# Mutations in a minibinder against a Tissierellia GGDEF domain-containing protein

Target sequence: MGNFLNRELIRIIKKQNAKISKLQKRMSLDFGTGVLNKEQGFIRLKKEMKICKKKKVPMSIAFVDVDSLKKINDNYGHCEGDRALNIIATIMGRNIRKDDFVFRYGGDEFIVVFRNSNIEEAKEIWDRVVDRINEVNFKRKLPYMISVSAGFAGYKENTSIRDLIEYADKNMYKNKMFKYYKYA

Starting binder sequence: MSDEEEVKELMEEMKKKHKDFKKAYLSTKEQDFSDEEKEMYEQMYKTVEYMYDIVVDLYKKLKN

Predicted starting complex, target first:
């Protein structure tokens, strides 16, 4: 009797756990990092671009890449890589403005959307994120250093969401390569 | 696979899910989410927490 009841409970929990996993995929957040997932990020960005066109207000984005994540994973394991992503994502979410938003674009890539902001204003906000990252590194809370590379793009009328992101990505890559050559 | 081993694997999976849903719910407080969305994340977190607690209790029973 107890063994049958335990078996039924295991079966029910497994079934409910599978349903929760399906619902998790449909929800708005990337559960690993707590920022918006890619799909919801694109929906909000498209909505913001329409507002910018209609109301003639500025908007900027940053394309963000987590530096040396592969090295962290290789040296400290994937759990530490996930921890590094979580710390960086949390810092971004807490140090941008309430009306700004962040979403996960790829495994180690994020997009930050700075509403009602030109590039110079977005960079000032981003400097707070960078300062917080530097404080974490200074306090030696981790066995490794965390770092990001970012490229900025301002909204231009008649630019597609893809072209906006691509331009920010290109600028991020240039800044990443410039960083490499500067310290090589 | 024994019932104990099977429940232990489920417990470890649910532990990760519990941590992930907690993070997601707390993140809604730091972002521009509607009260309805925040409530949905809270309910999901509490559901996962309840299921995790059940699995932990079951594991303890099977170990003893």
């Amino acid at each position: 009797m107890g063994n049958f009841l335990n078996r039924e409970l295991i079966r029910i929990i497994k079934k409910q756990n599978a349903k929760i996993s399906k619902l998790q995929k449909r929800m708005s957040l990337d559960f690993g990092t707590g920022v918006l997932n890619k799909e919801q990020g694109f929906i909000r960005l498209k909505k913001e671009m329409k507002i910018c066109k209609k109301k003639k207000v500025p908007m900027s984005i940053a394309f963000v890449d987590v530096d040396s994540l592969k090295k962290i994973n290789d040296n400290y394991g994937h759990c530490e890589g996930d921890r590094a992503l979580n710390i960086i994502a949390t810092i971004m979410g807490r140090n941008i403005r309430k009306d700004d938003f962040v979403f996960r674009y790829g495994g180690d890539e994020f997009i930050v959307v700075f509403r009602n902001s030109n590039i110079e204003e977005a960079k000032e906000i981003w400097d707070r994120v960078v300062d917080r990252i530097n404080e974490v590194n200074f306090k030696r809370k981790l066995p490794y250093m965390i770092s990001v590379s970012a490229g900025f793009a301002g909204y231009k009328e008649n630019t597609s969401i893809r072209d906006l992101i691509e331009y920010a990505d290109k600028n991020m890559y240039k800044n990443k390569m410039f960083k490499y050559y500067k310290y090589a | 696979m024994s019932d104990e081993e099977e429940v232990k694997e489920l417990m470890e999976e649910m532990k990760k899910k519990h941590k992930d849903f907690k993070k997601a719910y707390l993140s809604t407080k730091e972002q521009d989410f509607s009260d309805e969305e925040k409530e949905m994340y809270e309910q999901m977190y509490k559901t996962v927490e309840y299921m995790y607690d059940i699995v932990v209790d079951l594991y303890k029973k099977l170990k003893n």

The target is a GGDEF domain-containing protein from a Tissierellia bacterium. The site comprises a helical stretch from N6 to Q24, the following loop from M27 to V35, and a few more distant residues. The 64-residue binder meets it with two helices and their connecting loop. All structures and binding outcomes here are computed predictions, not measurements. Each round mutates the best binder so far, called the running best.

## Round 1: M51D

Given M51D, the variant is expected to roughly equal the running best in binding, and the mutation is not kept. On binder helix 2, methionine packs against target Q16, N17 and I20. Aspartate instead touches target I13 and hydrogen bonds to Q16, which may offset the lost packing.

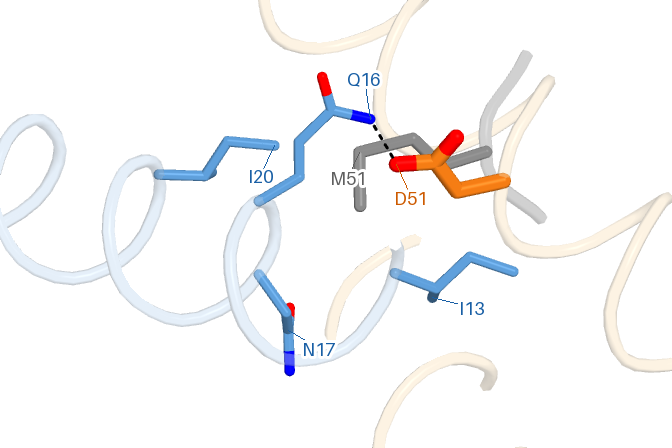
M51D near target I13, Q16, N17 and I20, with the old side chain gray, the new one orange and target residues blue. Throughout, dashed lines are the polar contacts of just the one model drawn; a bond that most other predictions lack is treated as absent in the text.

## Round 2: K17P

With K17P, predicted binding drops sharply, and the mutation is discarded. Lysine on binder helix 1 hydrogen bonds to target S21, whereas the proline variant cannot be placed reliably on the target. Proline lacks a backbone NH and probably disrupts the helix as well as removing that bond.

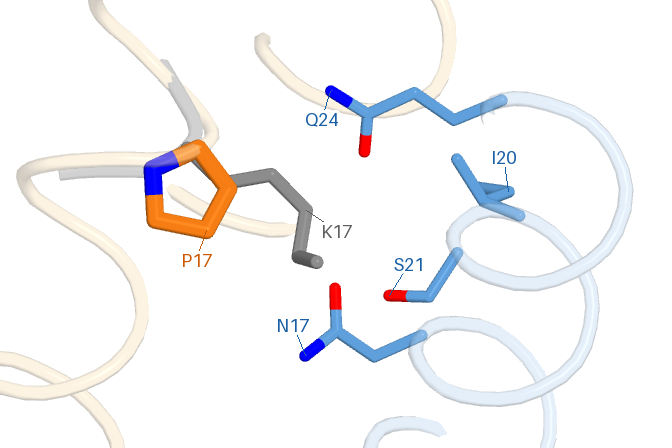
K17P with target N17, I20, S21 and Q24.

## Round 3: Q31M and V55I

The Q31M/V55I variant is predicted to bind better and becomes the running best. In the binder loop, Q31 hydrogen bonds to the backbone of target G34, while methionine packs against target L29 and L36, plausible partners for a flexible nonpolar chain. Binder S27 takes up a bond to the G34 backbone. On helix 2, V55 touches target I13, but isoleucine makes no consistent contact in this model. Neither mutation is tested alone, so the credit cannot be divided.

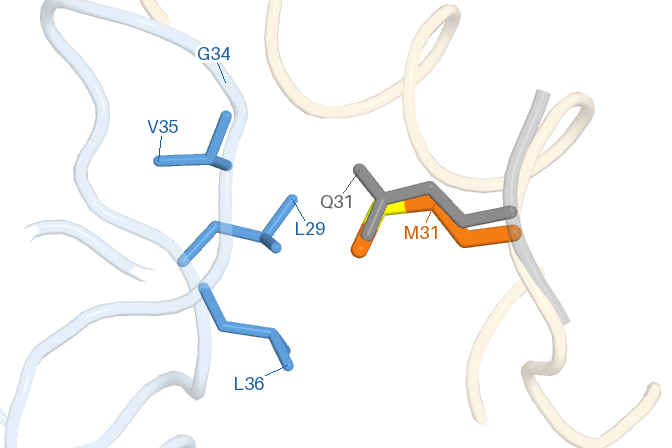
Q31M with target L29, G34, V35 and L36.

## Round 4: F21I

F21I brings a predicted loss of affinity and is set aside. The phenylalanine on binder helix 1 spans target I20, Q24 and F31, while isoleucine reaches only F31. The smaller, branched side chain seems unable to cover the same surface.

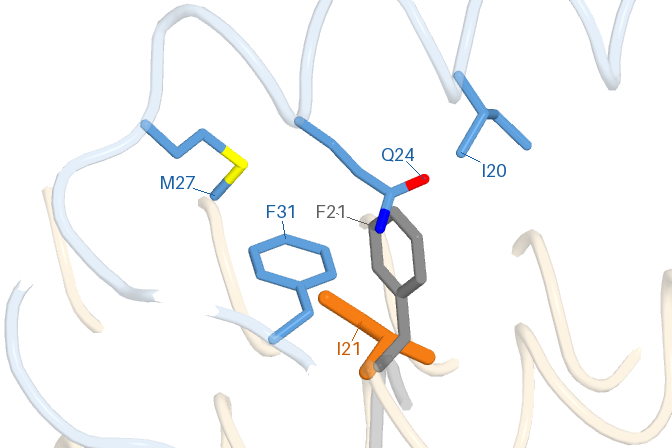
F21I with target I20, Q24, M27 and F31.

## Round 5: L58A

Against the target, L58A is modelled to perform on par with the running best, which stays unchanged. Leucine, late in binder helix 2, packs against target N6, L9 and I10; alanine only grazes L9. Binder L62 gains contact with target N6, perhaps compensating at this end of the interface.

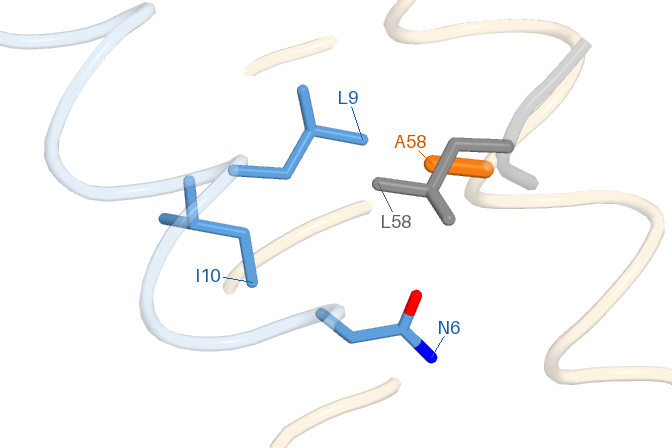
L58A with target N6, L9 and I10.

## Round 6: F33I

With F33I, predicted binding improves, and the mutation is carried forward. The loop phenylalanine lies against target S28, L29 and L36, whereas isoleucine merely brushes target R44. Elsewhere, binder E37 gains a hydrogen bond to target S28, and binder M44 gains packing against target Q24 and F31. Removing the ring may let helix 2 settle more favorably.

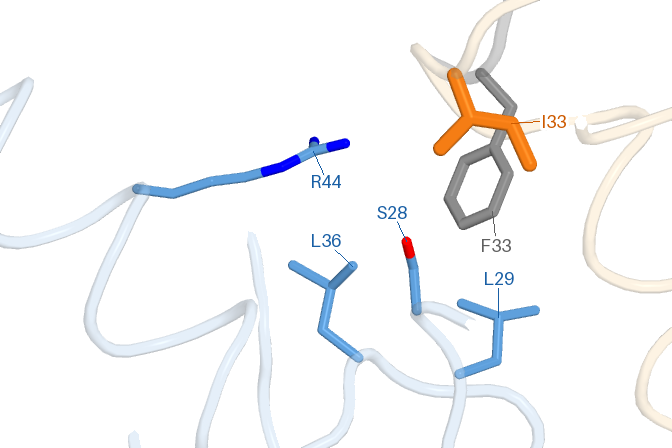
F33I with target S28, L29, L36 and R44.

## Round 7: K17R

Given K17R, binding is expected to match the running best, so lysine stays. Here lysine hydrogen bonds to target N17 and S21 and packs against I20. Arginine bonds to target S21, Q24 and the N17 backbone. Either long hydrogen-bond donor appears to suit this polar patch.

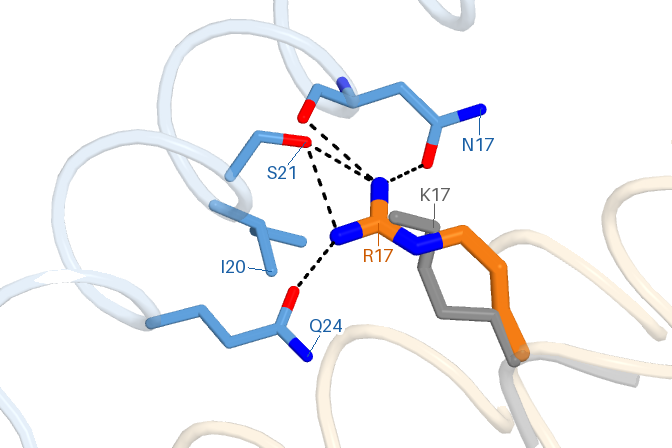
K17R with target N17, I20, S21 and Q24.

## Round 8: E37D

For E37D, the predicted direction is steeply downward, and the mutation is rejected. Glutamate on binder helix 2 packs against target M27 and hydrogen bonds to both the side chain and backbone of target S28. Aspartate holds no stable contact, and the backbone bond from binder D32 to target R44 also disappears. The charge is unchanged, which suggests that reach is what matters.

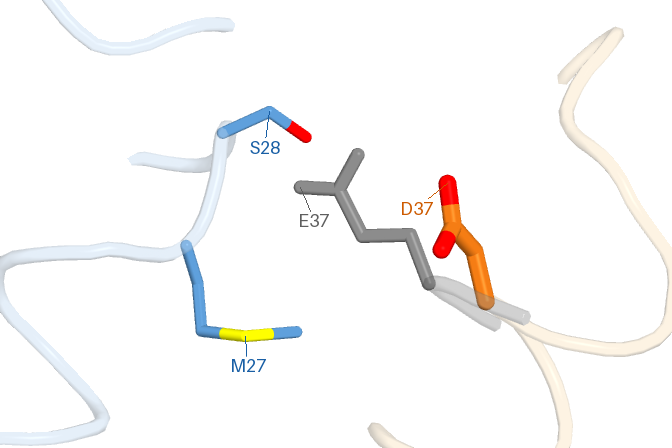
E37D with target M27 and S28.

## Round 9: K23I

The K23I variant is predicted to bind better and replaces the running best. Lysine on binder helix 1 touches target T33 and G34 and hydrogen bonds to T90. Isoleucine gives up that bond and packs against target G32 and T33. A compact nonpolar group may fit this glycine-rich turn better than a charged one.

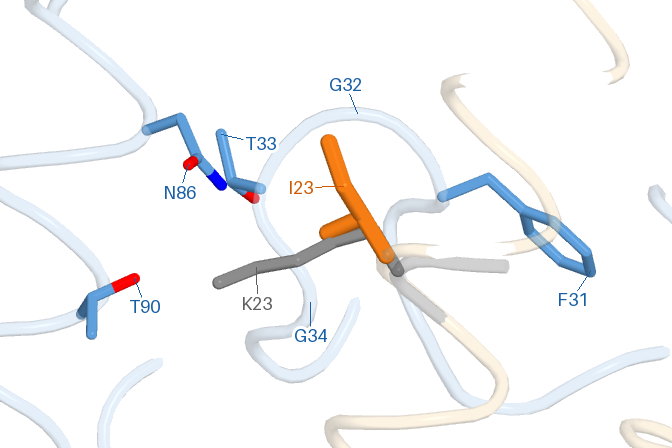
K23I with target F31, G32, T33, G34, N86 and T90.

## Round 10: I33F

The reversion I33F gives a predicted affinity loss, so isoleucine remains. Its light touch on target R44 is replaced by phenylalanine packing against target L29. However, binder E37 loses its contacts with target M27 and the S28 backbone, and binder D32 loses its bond to target R44. As in round 6, the ring seems to hinder its neighbors.

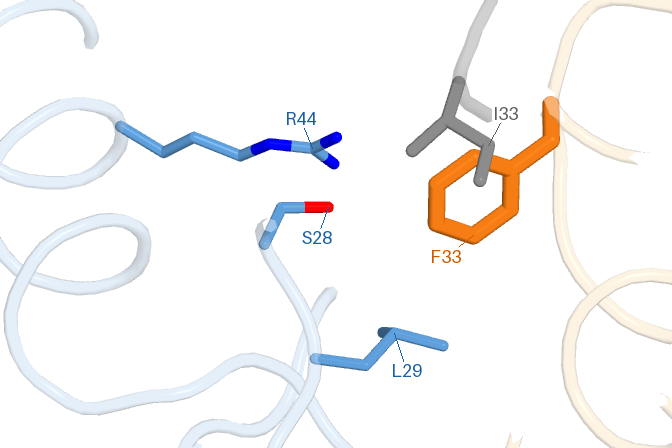
I33F with target S28, L29 and R44.

## Round 11: M14L

Against the target, M14L is computed to outperform the running best and is adopted. Methionine on binder helix 1 packs against target N17, while leucine only lightly touches target I13 and N17. These contacts do not explain the gain.

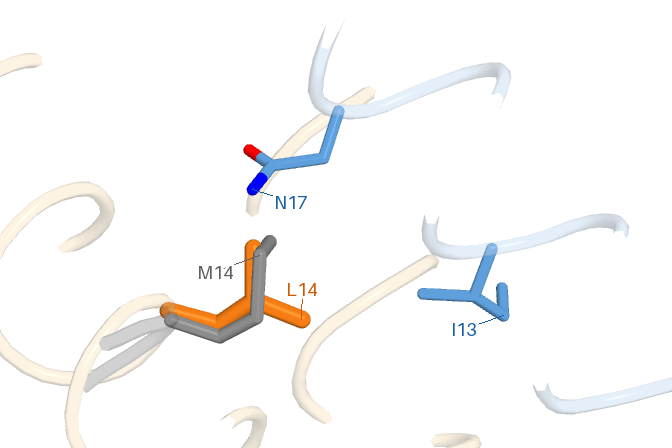
M14L with target I13 and N17.

## Round 12: F21I and L62R

With F21I and L62R, predicted binding deteriorates severely, and neither is kept. The binder shifts on the target, and position 21 trades target F31 for L23 while still touching I20 and Q24. Near the end of helix 2, L62 grazes target N6, whereas arginine lies against target L5 and L9. Binder E13 loses its hydrogen bond to target N17. F21I is unfavorable alone in round 4, but the share due to L62R is unknown.

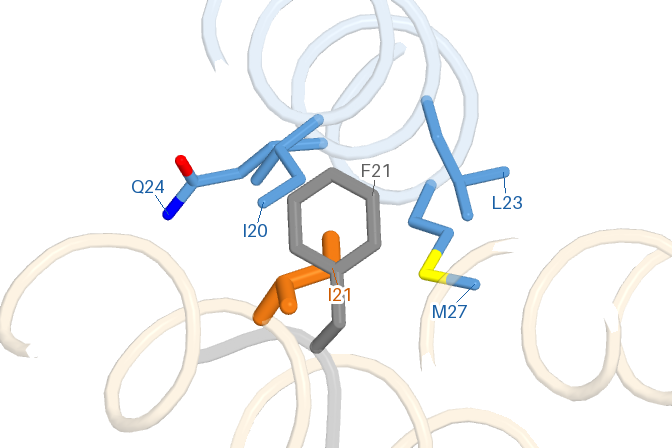
F21I with target I20, L23, Q24 and M27, the old binder laid onto the new pose.

## Round 13: M31I and E37I

Given M31I and E37I, the variant is expected to fall far short of the running best in binding, and both are dropped. Binder M31 packs against target L29 and V35; isoleucine keeps only L29. At position 37, isoleucine cannot form glutamate's hydrogen bonds to target S28 and also loses target M27. This echoes E37D, although the two mutations are not separated here.

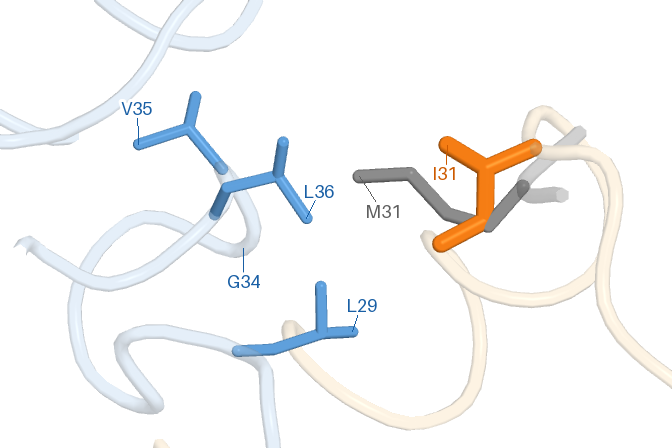
M31I with target L29, G34, V35 and L36.

## Round 14: S27V

S27V sends predicted binding sharply down and is not retained. Serine, late in binder helix 1, sits against target G34, while valine makes only glancing contact with target L29 and G34. Binder I23 loses target T33, and binder D32 and E37 lose their bonds to target R44 and the S28 backbone, respectively. The branched side chain may be too bulky for this close approach.

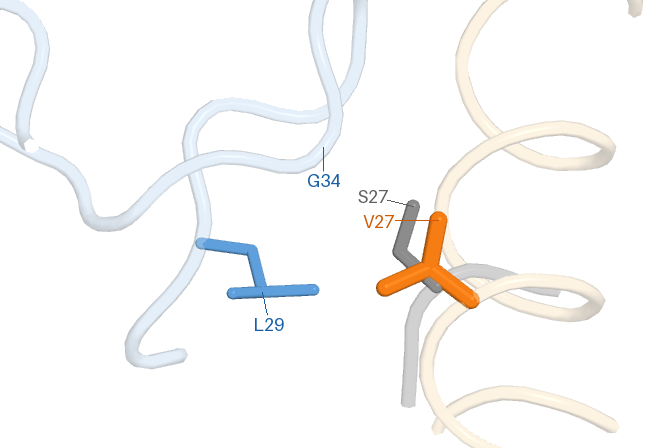
S27V with target L29 and G34.

## Round 15: T28S

The T28S variant is predicted to bind better and becomes the running best. At this helix 1 position, threonine and serine both just graze target L29, but neighboring binder S27 regains its hydrogen bond to the target G34 backbone. Removing a methyl group may ease that approach.

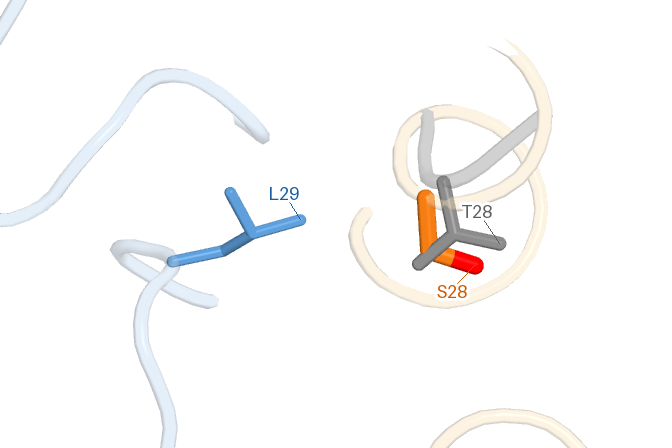
T28S with target L29.

## The resulting design

The best design overall carries M14L, K23I, T28S, Q31M, F33I and V55I. It is predicted to bind far better than the starting binder, with a confidently modelled interface.

Final binder sequence: MSDEEEVKELMEELKKKHKDFKIAYLSSKEMDISDEEKEMYEQMYKTVEYMYDIIVDLYKKLKN

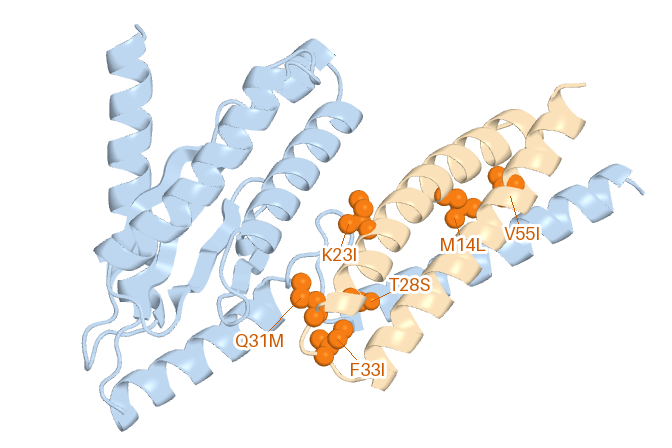
The whole final complex, with the target pale blue, the binder pale orange and side chains that differ from the start as orange spheres.

## What the predictions favor

At the target loop, the predictions favor glutamate at binder position 37 to reach target S28, and small serines at binder positions 27 and 28, near target G34 and L29. They also favor isoleucine at binder positions 23 and 33. Binder M31, adopted together with I55, provides nonpolar packing against target L29 and V35.

Along the target helix, they favor a broad aromatic ring at binder position 21, leucine at 14, and lysine or arginine at 17 to bond with target S21. Binder Y41 and M44 pack extensively around target M27 and F31, and binder D3 and E6 form salt bridges with target R7, though none of these is varied. Binder positions 51 and 58 tolerate aspartate and alanine, respectively.

The changes to avoid in the binder, by these predictions, are proline at 17, isoleucine at 21, valine at 27, phenylalanine at 33, and a shorter or probably a nonpolar side chain at 37.